# Shaping a nanobody against a Puniceispirillum protein tyrosine phosphatase

An aspartate on a surface helix stands out in this site on a Puniceispirillum protein tyrosine phosphatase, with the nanobody's CDR2 gathered around it. CDR3 runs past a neighbouring strand to another helix. All structures and changes in binding described here come from computation, not experiment.

Target sequence: MSIDKPFWNRLDIASLDGADKTGNLGAVLLASCPGLRAHSTATDSDIKDDVERLAAAGADFVLSLIEADDRTRLGVTALDDMIAAVGLENASFPIRDHGVPPKEQTTELEQLLDGVEARIRNGKTIVIHCQAGLGRTGMIAGILLRRFGIDGETAIKTIRQIRLGSIETSAQEDFVKGWG

Starting nanobody: QVQLQESGGGLVAAGGSLRLSCAASGNDFSSYTMGWYRQAPGKERELVASISTGGYTYYADSVKGRFTISRDNAKNTVYLAMASLKPEDTAVYYCAARTSRLKVKRVSSGGRKTYWGQGTQVTVSS

Co-folded model of the target and the binder:
Amino acid sequence: MSIDKPFWNRLDIASLDGADKTGNLGAVLLASCPGLRAHSTATDSDIKDDVERLAAAGADFVLSLIEADDRTRLGVTALDDMIAAVGLENASFPIRDHGVPPKEQTTELEQLLDGVEARIRNGKTIVIHCQAGLGRTGMIAGILLRRFGIDGETAIKTIRQIRLGSIETSAQEDFVKGWG
Amino acid sequence: QVQLQESGGGLVAAGGSLRLSCAASGNDFSSYTMGWYRQAPGKERELVASISTGGYTYYADSVKGRFTISRDNAKNTVYLAMASLKPEDTAVYYCAARTSRLKVKRVSSGGRKTYWGQGTQVTVSS
């Protein structure tokens, strides 16, 4: 383990009261965008280091929630290449910063979450990240907990206890509570 | 789709060198992340080295500093230069091609499609 603190927090669904524990449950890592540092855009070296740290932590799949414009602004256009190079799977589901997915994307999001849930039930560790790993990341993690049988209020509370500041807007809260 | 054929394996003494080649036929070689995996008897197949479409390389800790991956998109070929070989490098080496990102629909239908070569044996004698 690096002496640097992890840029992620671990959510173990298997440890949650009331969760549907069918399968051999893997974990979810709630993370900021790999490569980010406090006062500069990301460098390829920083992205590579952080992606390798996720792999070393046992990650199997990375779900990126940042938009294409975010990738350019943050300096992380090489992120997908580096995730692929370390042998991890990844997918992108862009969500506007501080926003929620538009209603026309509901079917696509459900299909995505079917595959994420199946991986978790098969012992895989899933990384979910946006920029800070709080708003968009917390919202999607909350919806994932709903799919495991945890009600919306409890899901929000759980995510915020694991990663302080998660689910940043009332619209994001409402999206988690009203999912279904 | 892509078909992959490895070559360059064989028997070599410890401390020696080999260069593996993997020739690809089919479309879009430059759009694949290319990798070398190995499988020793009784062990799971493991990623040894990879090179992305943008040229970023990854190496397993056990081979860092000794192995070098490279690609030639004009020749549709990926290479693994192996130096300072050890008996524990003995394995069947497989070339692999993977797309860099799954489309959302593929996430639910079983994940990334990997194309494999048939493998080439590397044996390092003590």

Numbering runs sequentially along each chain, not by an antibody scheme. Every replacement is in the nanobody, and each round is built on and compared with the reference, the best design up to that point.

## Round 1

The replacements are Y to H at position 56 in CDR2 and R to P at position 98 in CDR3. Y56 hydrogen bonds to target D44 and rests against A78, D81 and M82, while R98 grazes target G87.

The variant ranks far lower, with no reliable binding arrangement. Histidine covers less surface than tyrosine, and proline restricts the backbone, so either could be responsible.

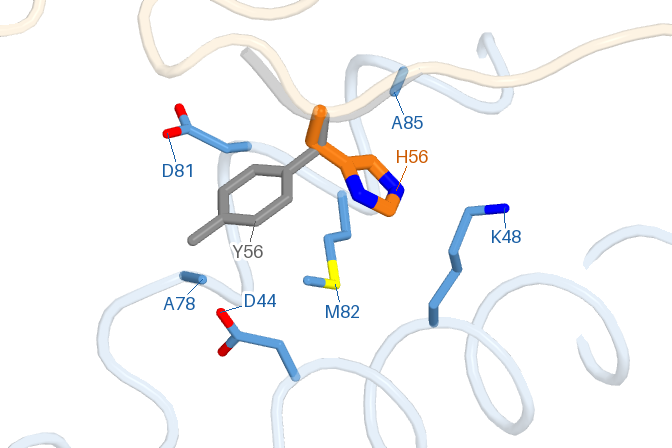
Y to H at position 56 near target D44, D81 and M82, with the old side chain gray, the new one orange and target residues blue. Each close-up shows one of several predicted models, with close polar atoms joined by dashes; the description keeps to bonds found in a majority of the models.

## Round 2

This round tries V to A at position 107 in CDR3. The valine nestles against target F61, L112 and G115, and its backbone hydrogen bonds to R119.

The modelled interaction gets much weaker, and the nanobody has no convincing placement. Alanine can make the same backbone bond, so the likely loss is the pair of methyl groups that fill this hydrophobic patch.

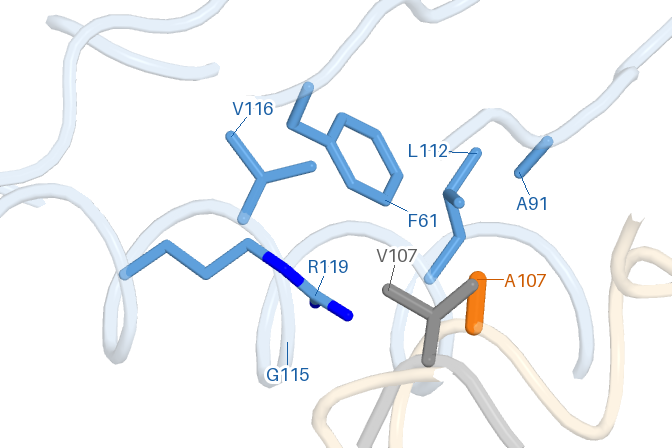
V to A at position 107 beside target F61, L112, G115 and R119.

## Round 3

Next is R to Q at position 101 in CDR3. The arginine forms a salt bridge with target D80 and lies along N90, A91 and S92, close to the like charge of target R71.

The ranking is essentially unchanged, and the reference stays. Q101 hydrogen bonds to D80 and still touches N90 and A91. Losing the salt bridge may be offset by removing the repulsion from R71.

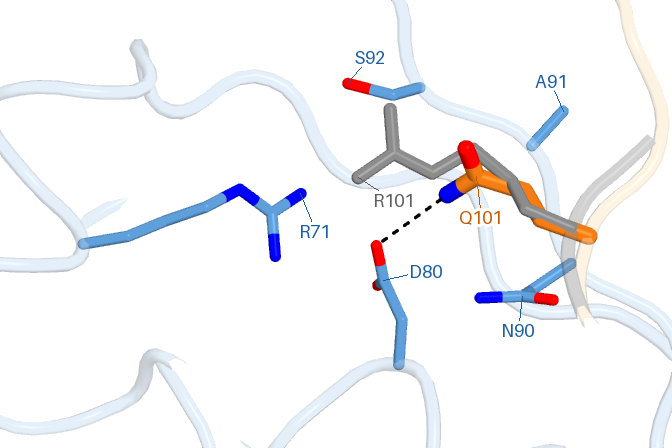
R to Q at position 101 among target R71, D80 and N90.

## Round 4

This variant combines S to K at position 50, Y to N at position 58, L to H at position 102 and R to Y at position 112. In CDR2, S50 hydrogen bonds to the backbone of target A85, and Y58 covers E52, A85 and V86. In CDR3, L102 pairs backbone to backbone with target N90, R112 bonds to L88 and E89, and both lean on E89.

The modelled interface deteriorates sharply, leaving no trustworthy pose. Lysine may crowd A85 and asparagine cannot match an aromatic ring's coverage, but the effects cannot be separated.

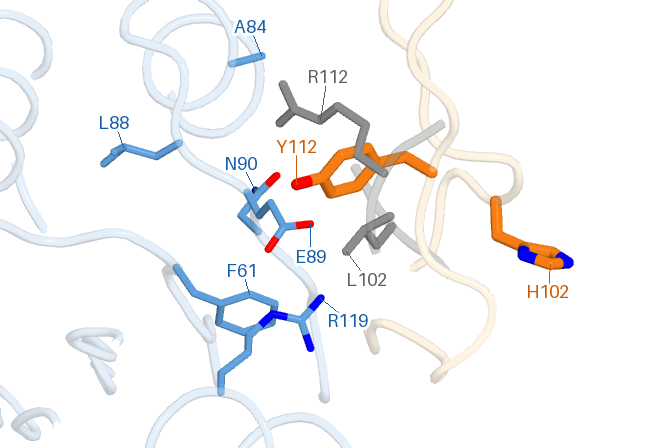
R to Y at position 112 and L to H at position 102 near target L88, E89 and N90.

## Round 5

Here CDR2 takes S to P at position 50 and S to K at position 52, while CDR3 takes R to K at position 98 and S to E at position 100. S50 bonds to target A85 and S52 sits against D81. R98 brushes G87, and S100 skims D80, D81, A84 and N90.

This is expected to be a much weaker binder, and its position is unresolved. Proline removes the hydroxyl at 50, lysine may be too long at 52, and glutamate would bring negative charge toward the target's aspartates.

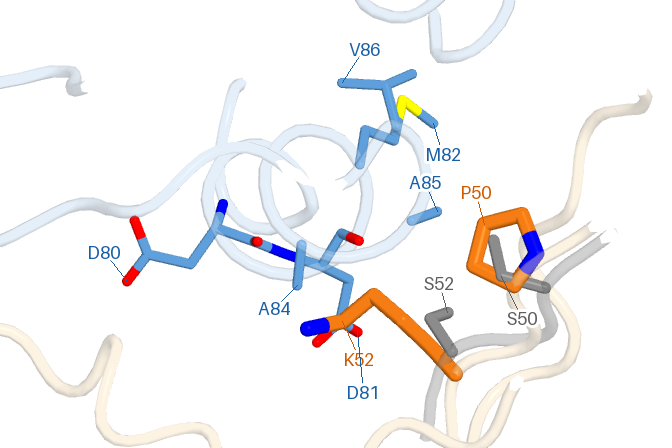
S to K at position 52 and S to P at position 50 beside target D81 and A85.

## Round 6

The replacement is T to K at position 57 in CDR2, where the backbone hydrogen bonds to target K48.

The design ranks lower. K57 keeps only a faint contact with K48, and the bond is gone. Repulsion between the lysines is a plausible cause.

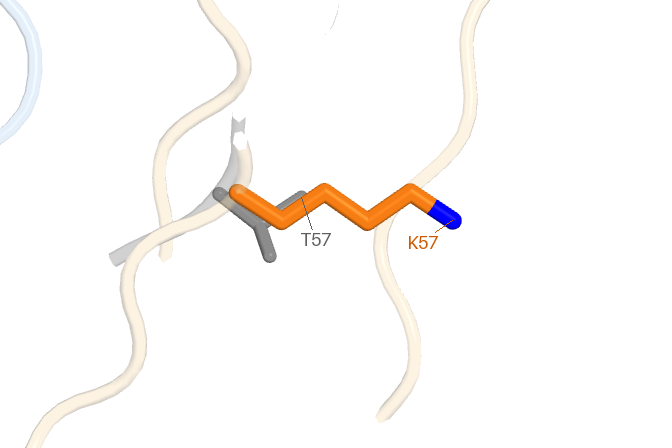
T to K at position 57, with no target residue near enough to draw.

## Round 7

CDR3 receives V to I at position 104 and S to A at position 108. V104 rests on target E108 and L112, while S108 only skirts Q111, D114 and G115.

The modelled interaction gets stronger, and this becomes the reference. I104 keeps the valine's partners, and A108 settles against Q111. Elsewhere, R98 gains a hydrogen bond to the backbone of target L88 as R112 loses one, S100 engages D80 and N90, and Y58 leaves A85. Extra nonpolar surface probably suits this helix, though neither replacement is tested alone.

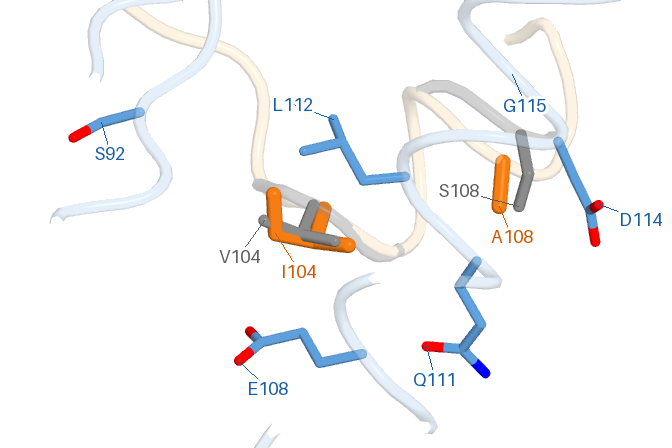
V to I at position 104 and S to A at position 108 along target E108, Q111 and L112.

## Round 8

The pair here is S to R at position 52 and T to W at position 99 in CDR3. S52 now hydrogen bonds to target D81, and T99 lightly touches A84.

The variant ranks much lower, without a dependable pose. Arginine might seem a natural partner for aspartate, but both new side chains are large and may not fit so near the helix.

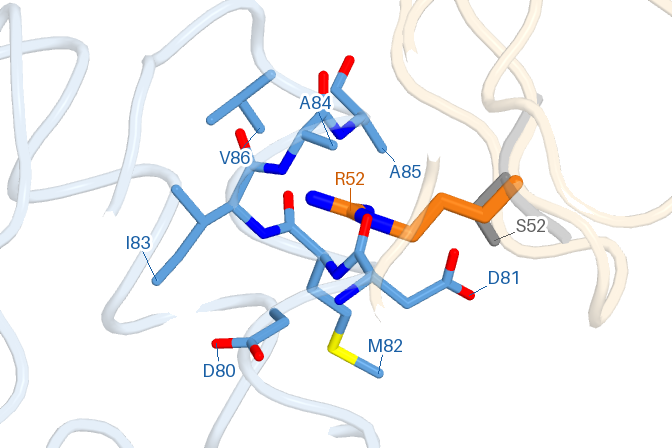
S to R at position 52 facing target D80, D81 and A84.

## Round 9

This round makes T to V at position 33 in CDR1, where threonine lies against target A84.

The modelled interface improves, so V33 is carried forward. It touches both A84 and A85. Valine has nearly the shape of threonine with a methyl in place of the hydroxyl, which likely suits these nonpolar alanines.

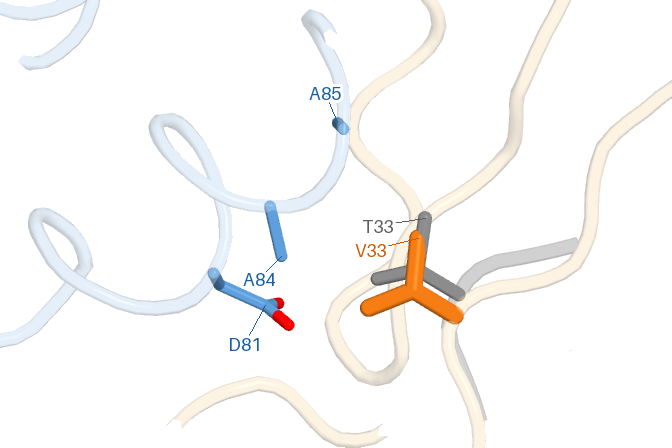
T to V at position 33 next to target A84 and A85.

## Round 10

The replacements are Y to I at position 56, R to S at position 98, S to G at position 100 and R to Y at position 101. In this reference, Y56 meets target K48, M82 and A85 and hydrogen bonds to E52. R98 bonds to the backbones of A84 and L88, S100 to D81 and N90, and R101 pairs with D80.

Predicted binding gets far weaker, and no clear pose emerges. Losing the ring at 56 or the long reach at 98 could matter, but no single cause is isolated.

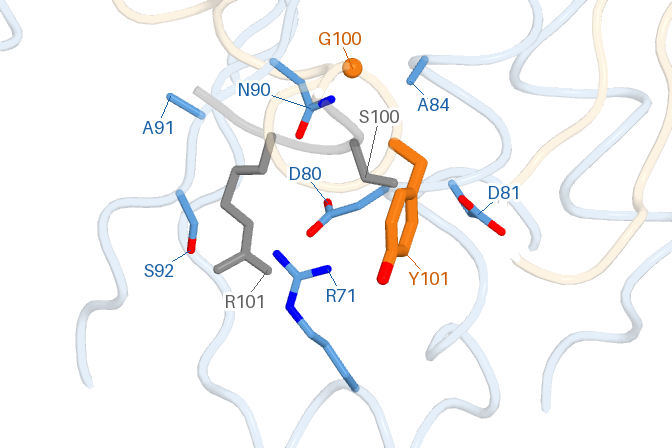
R to Y at position 101 and S to G at position 100 near target D80, D81 and N90.

## Round 11

Now come S to G at position 52 and R to P at position 98. S52 hydrogen bonds to target D81, while R98 lies over G87 and bonds to the A84 and L88 backbones.

The design falls far down the ranking and cannot be placed with confidence. Neither new residue can make side-chain hydrogen bonds, which may explain the drop. P98 also appears in round 1, but never alone.

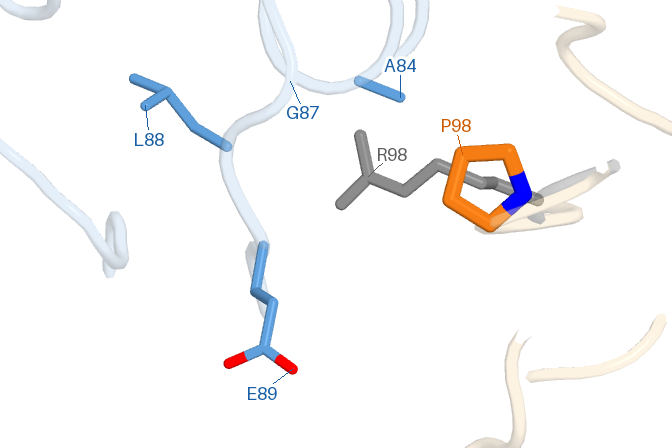
R to P at position 98 near target A84, G87 and L88.

## Round 12

This set is S to G at position 50, Y to I at position 56, R to I at position 98 and R to N at position 101. The old residues include S50 bonded to target A85, Y56 against M82, R98 bonded to A84 and L88, and R101 paired with D80.

A much weaker binder is expected, with its placement uncertain. As in round 10, Y56 and R98 disappear together, and here the hydroxyl at 50 goes too. The damage may well be shared.

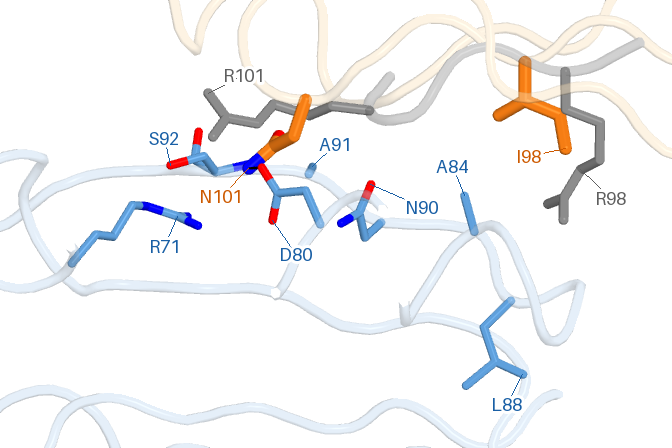
R to N at position 101 and R to I at position 98 near target D80, A84 and L88.

## Round 13

CDR3 takes T to P at position 99, S to G at position 100, R to Q at position 101 and R to Q at position 106. T99 grazes target A84, S100 bonds to D81 and N90, R101 pairs with D80, and R106 brushes R119.

The modelled interaction strengthens, making this the reference. Q101 hydrogen bonds to D80 and N90, Q106 remains marginal, and P99 and G100 make no lasting target contact. Y56 returns to A78 and D81 and T57 regains its K48 bond, while V33 and S50 lose packing against A85 and framework L47 leaves V86.

The contacts do not clearly explain the gain, and Q101 alone is neutral in round 3. Proline and glycine may reshape the loop favorably, or less positive charge near target R71 and R119 may help.

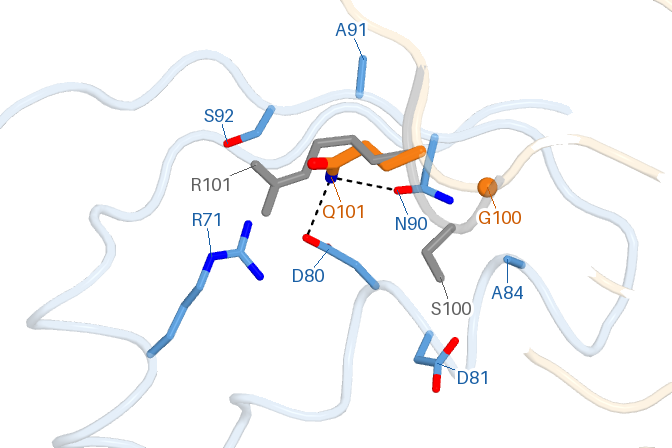
R to Q at position 101 and S to G at position 100 near target R71, D80 and N90.

## Round 14

This variant has S to D at position 52, Q to S at position 101, I to L at position 104 and A to H at position 108. S52 adjoins target D81, Q101 bonds to D80 and N90, I104 contacts E108, Q111 and L112, and A108 rests on Q111.

The modelled interface deteriorates greatly, and no credible pose remains. An aspartate facing D81 invites repulsion, though serine's short reach or histidine's bulk could also contribute.

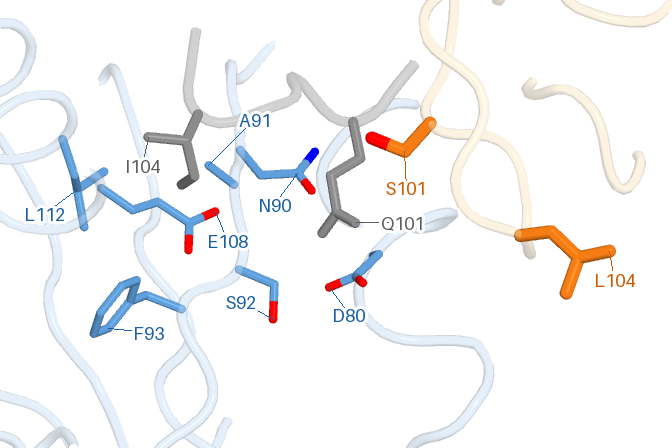
Q to S at position 101 and I to L at position 104 near target D80, N90 and L112.

## Round 15

The replacements are S to W at position 50, S to K at position 52, Q to T at position 101 and I to Y at position 104. S50 bonds to target A85, S52 touches D81, Q101 bonds to D80 and N90, and I104 lies against the L112 helix.

The result ranks far lower, and the nanobody is modelled on a different surface. W50 meets target R160, L164 and G165, K52 and T101 bond to E168, and Y104 has no stable partner. The bulkier side chains probably cannot fit the original site.

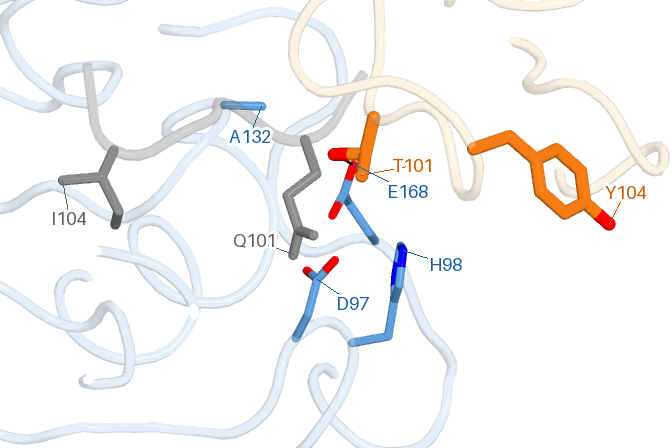
Q to T at position 101 and I to Y at position 104, overlaid with target D97, H98, A132 and E168.

## What this target wants

The best design comes from round 13 and includes the replacements from rounds 7 and 9. It ranks far higher than the start, with a confidently predicted interface.

Final nanobody: QVQLQESGGGLVAAGGSLRLSCAASGNDFSSYVMGWYRQAPGKERELVASISTGGYTYYADSVKGRFTISRDNAKNTVYLAMASLKPEDTAVYYCAARPGQLKIKQVASGGRKTYWGQGTQVTVSS

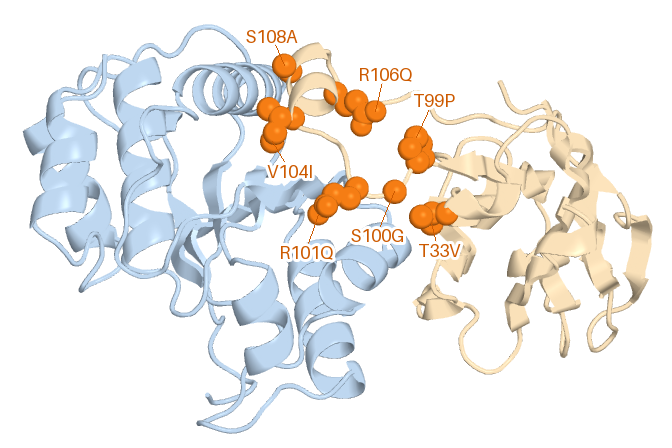
The final complex, with the target pale blue, the nanobody pale orange and side chains that differ from the start as orange spheres.

The predictions favor closely fitting nonpolar side chains at nanobody positions 33 and 107: valine against target A84, and valine rather than alanine against F61 and L112. I104 and A108 together suit the helix carrying Q111.

Around target D81 and A85, they favor small polar residues at 50 and 52, hydrogen bonds from T53 and G54, and flanking tyrosines at 56 and 58. In CDR3, R98 reaches the target backbone, L102 pairs with N90, and glutamine at 101 engages D80 without needing a charge. The case for keeping S50, S52, Y56, Y58, R98 and L102 is less certain, because they are only replaced in combinations.

The predictions argue against lysine at 57 near target K48 and, more tentatively, against bulky or charged residues at 50 and 52 and proline at 98.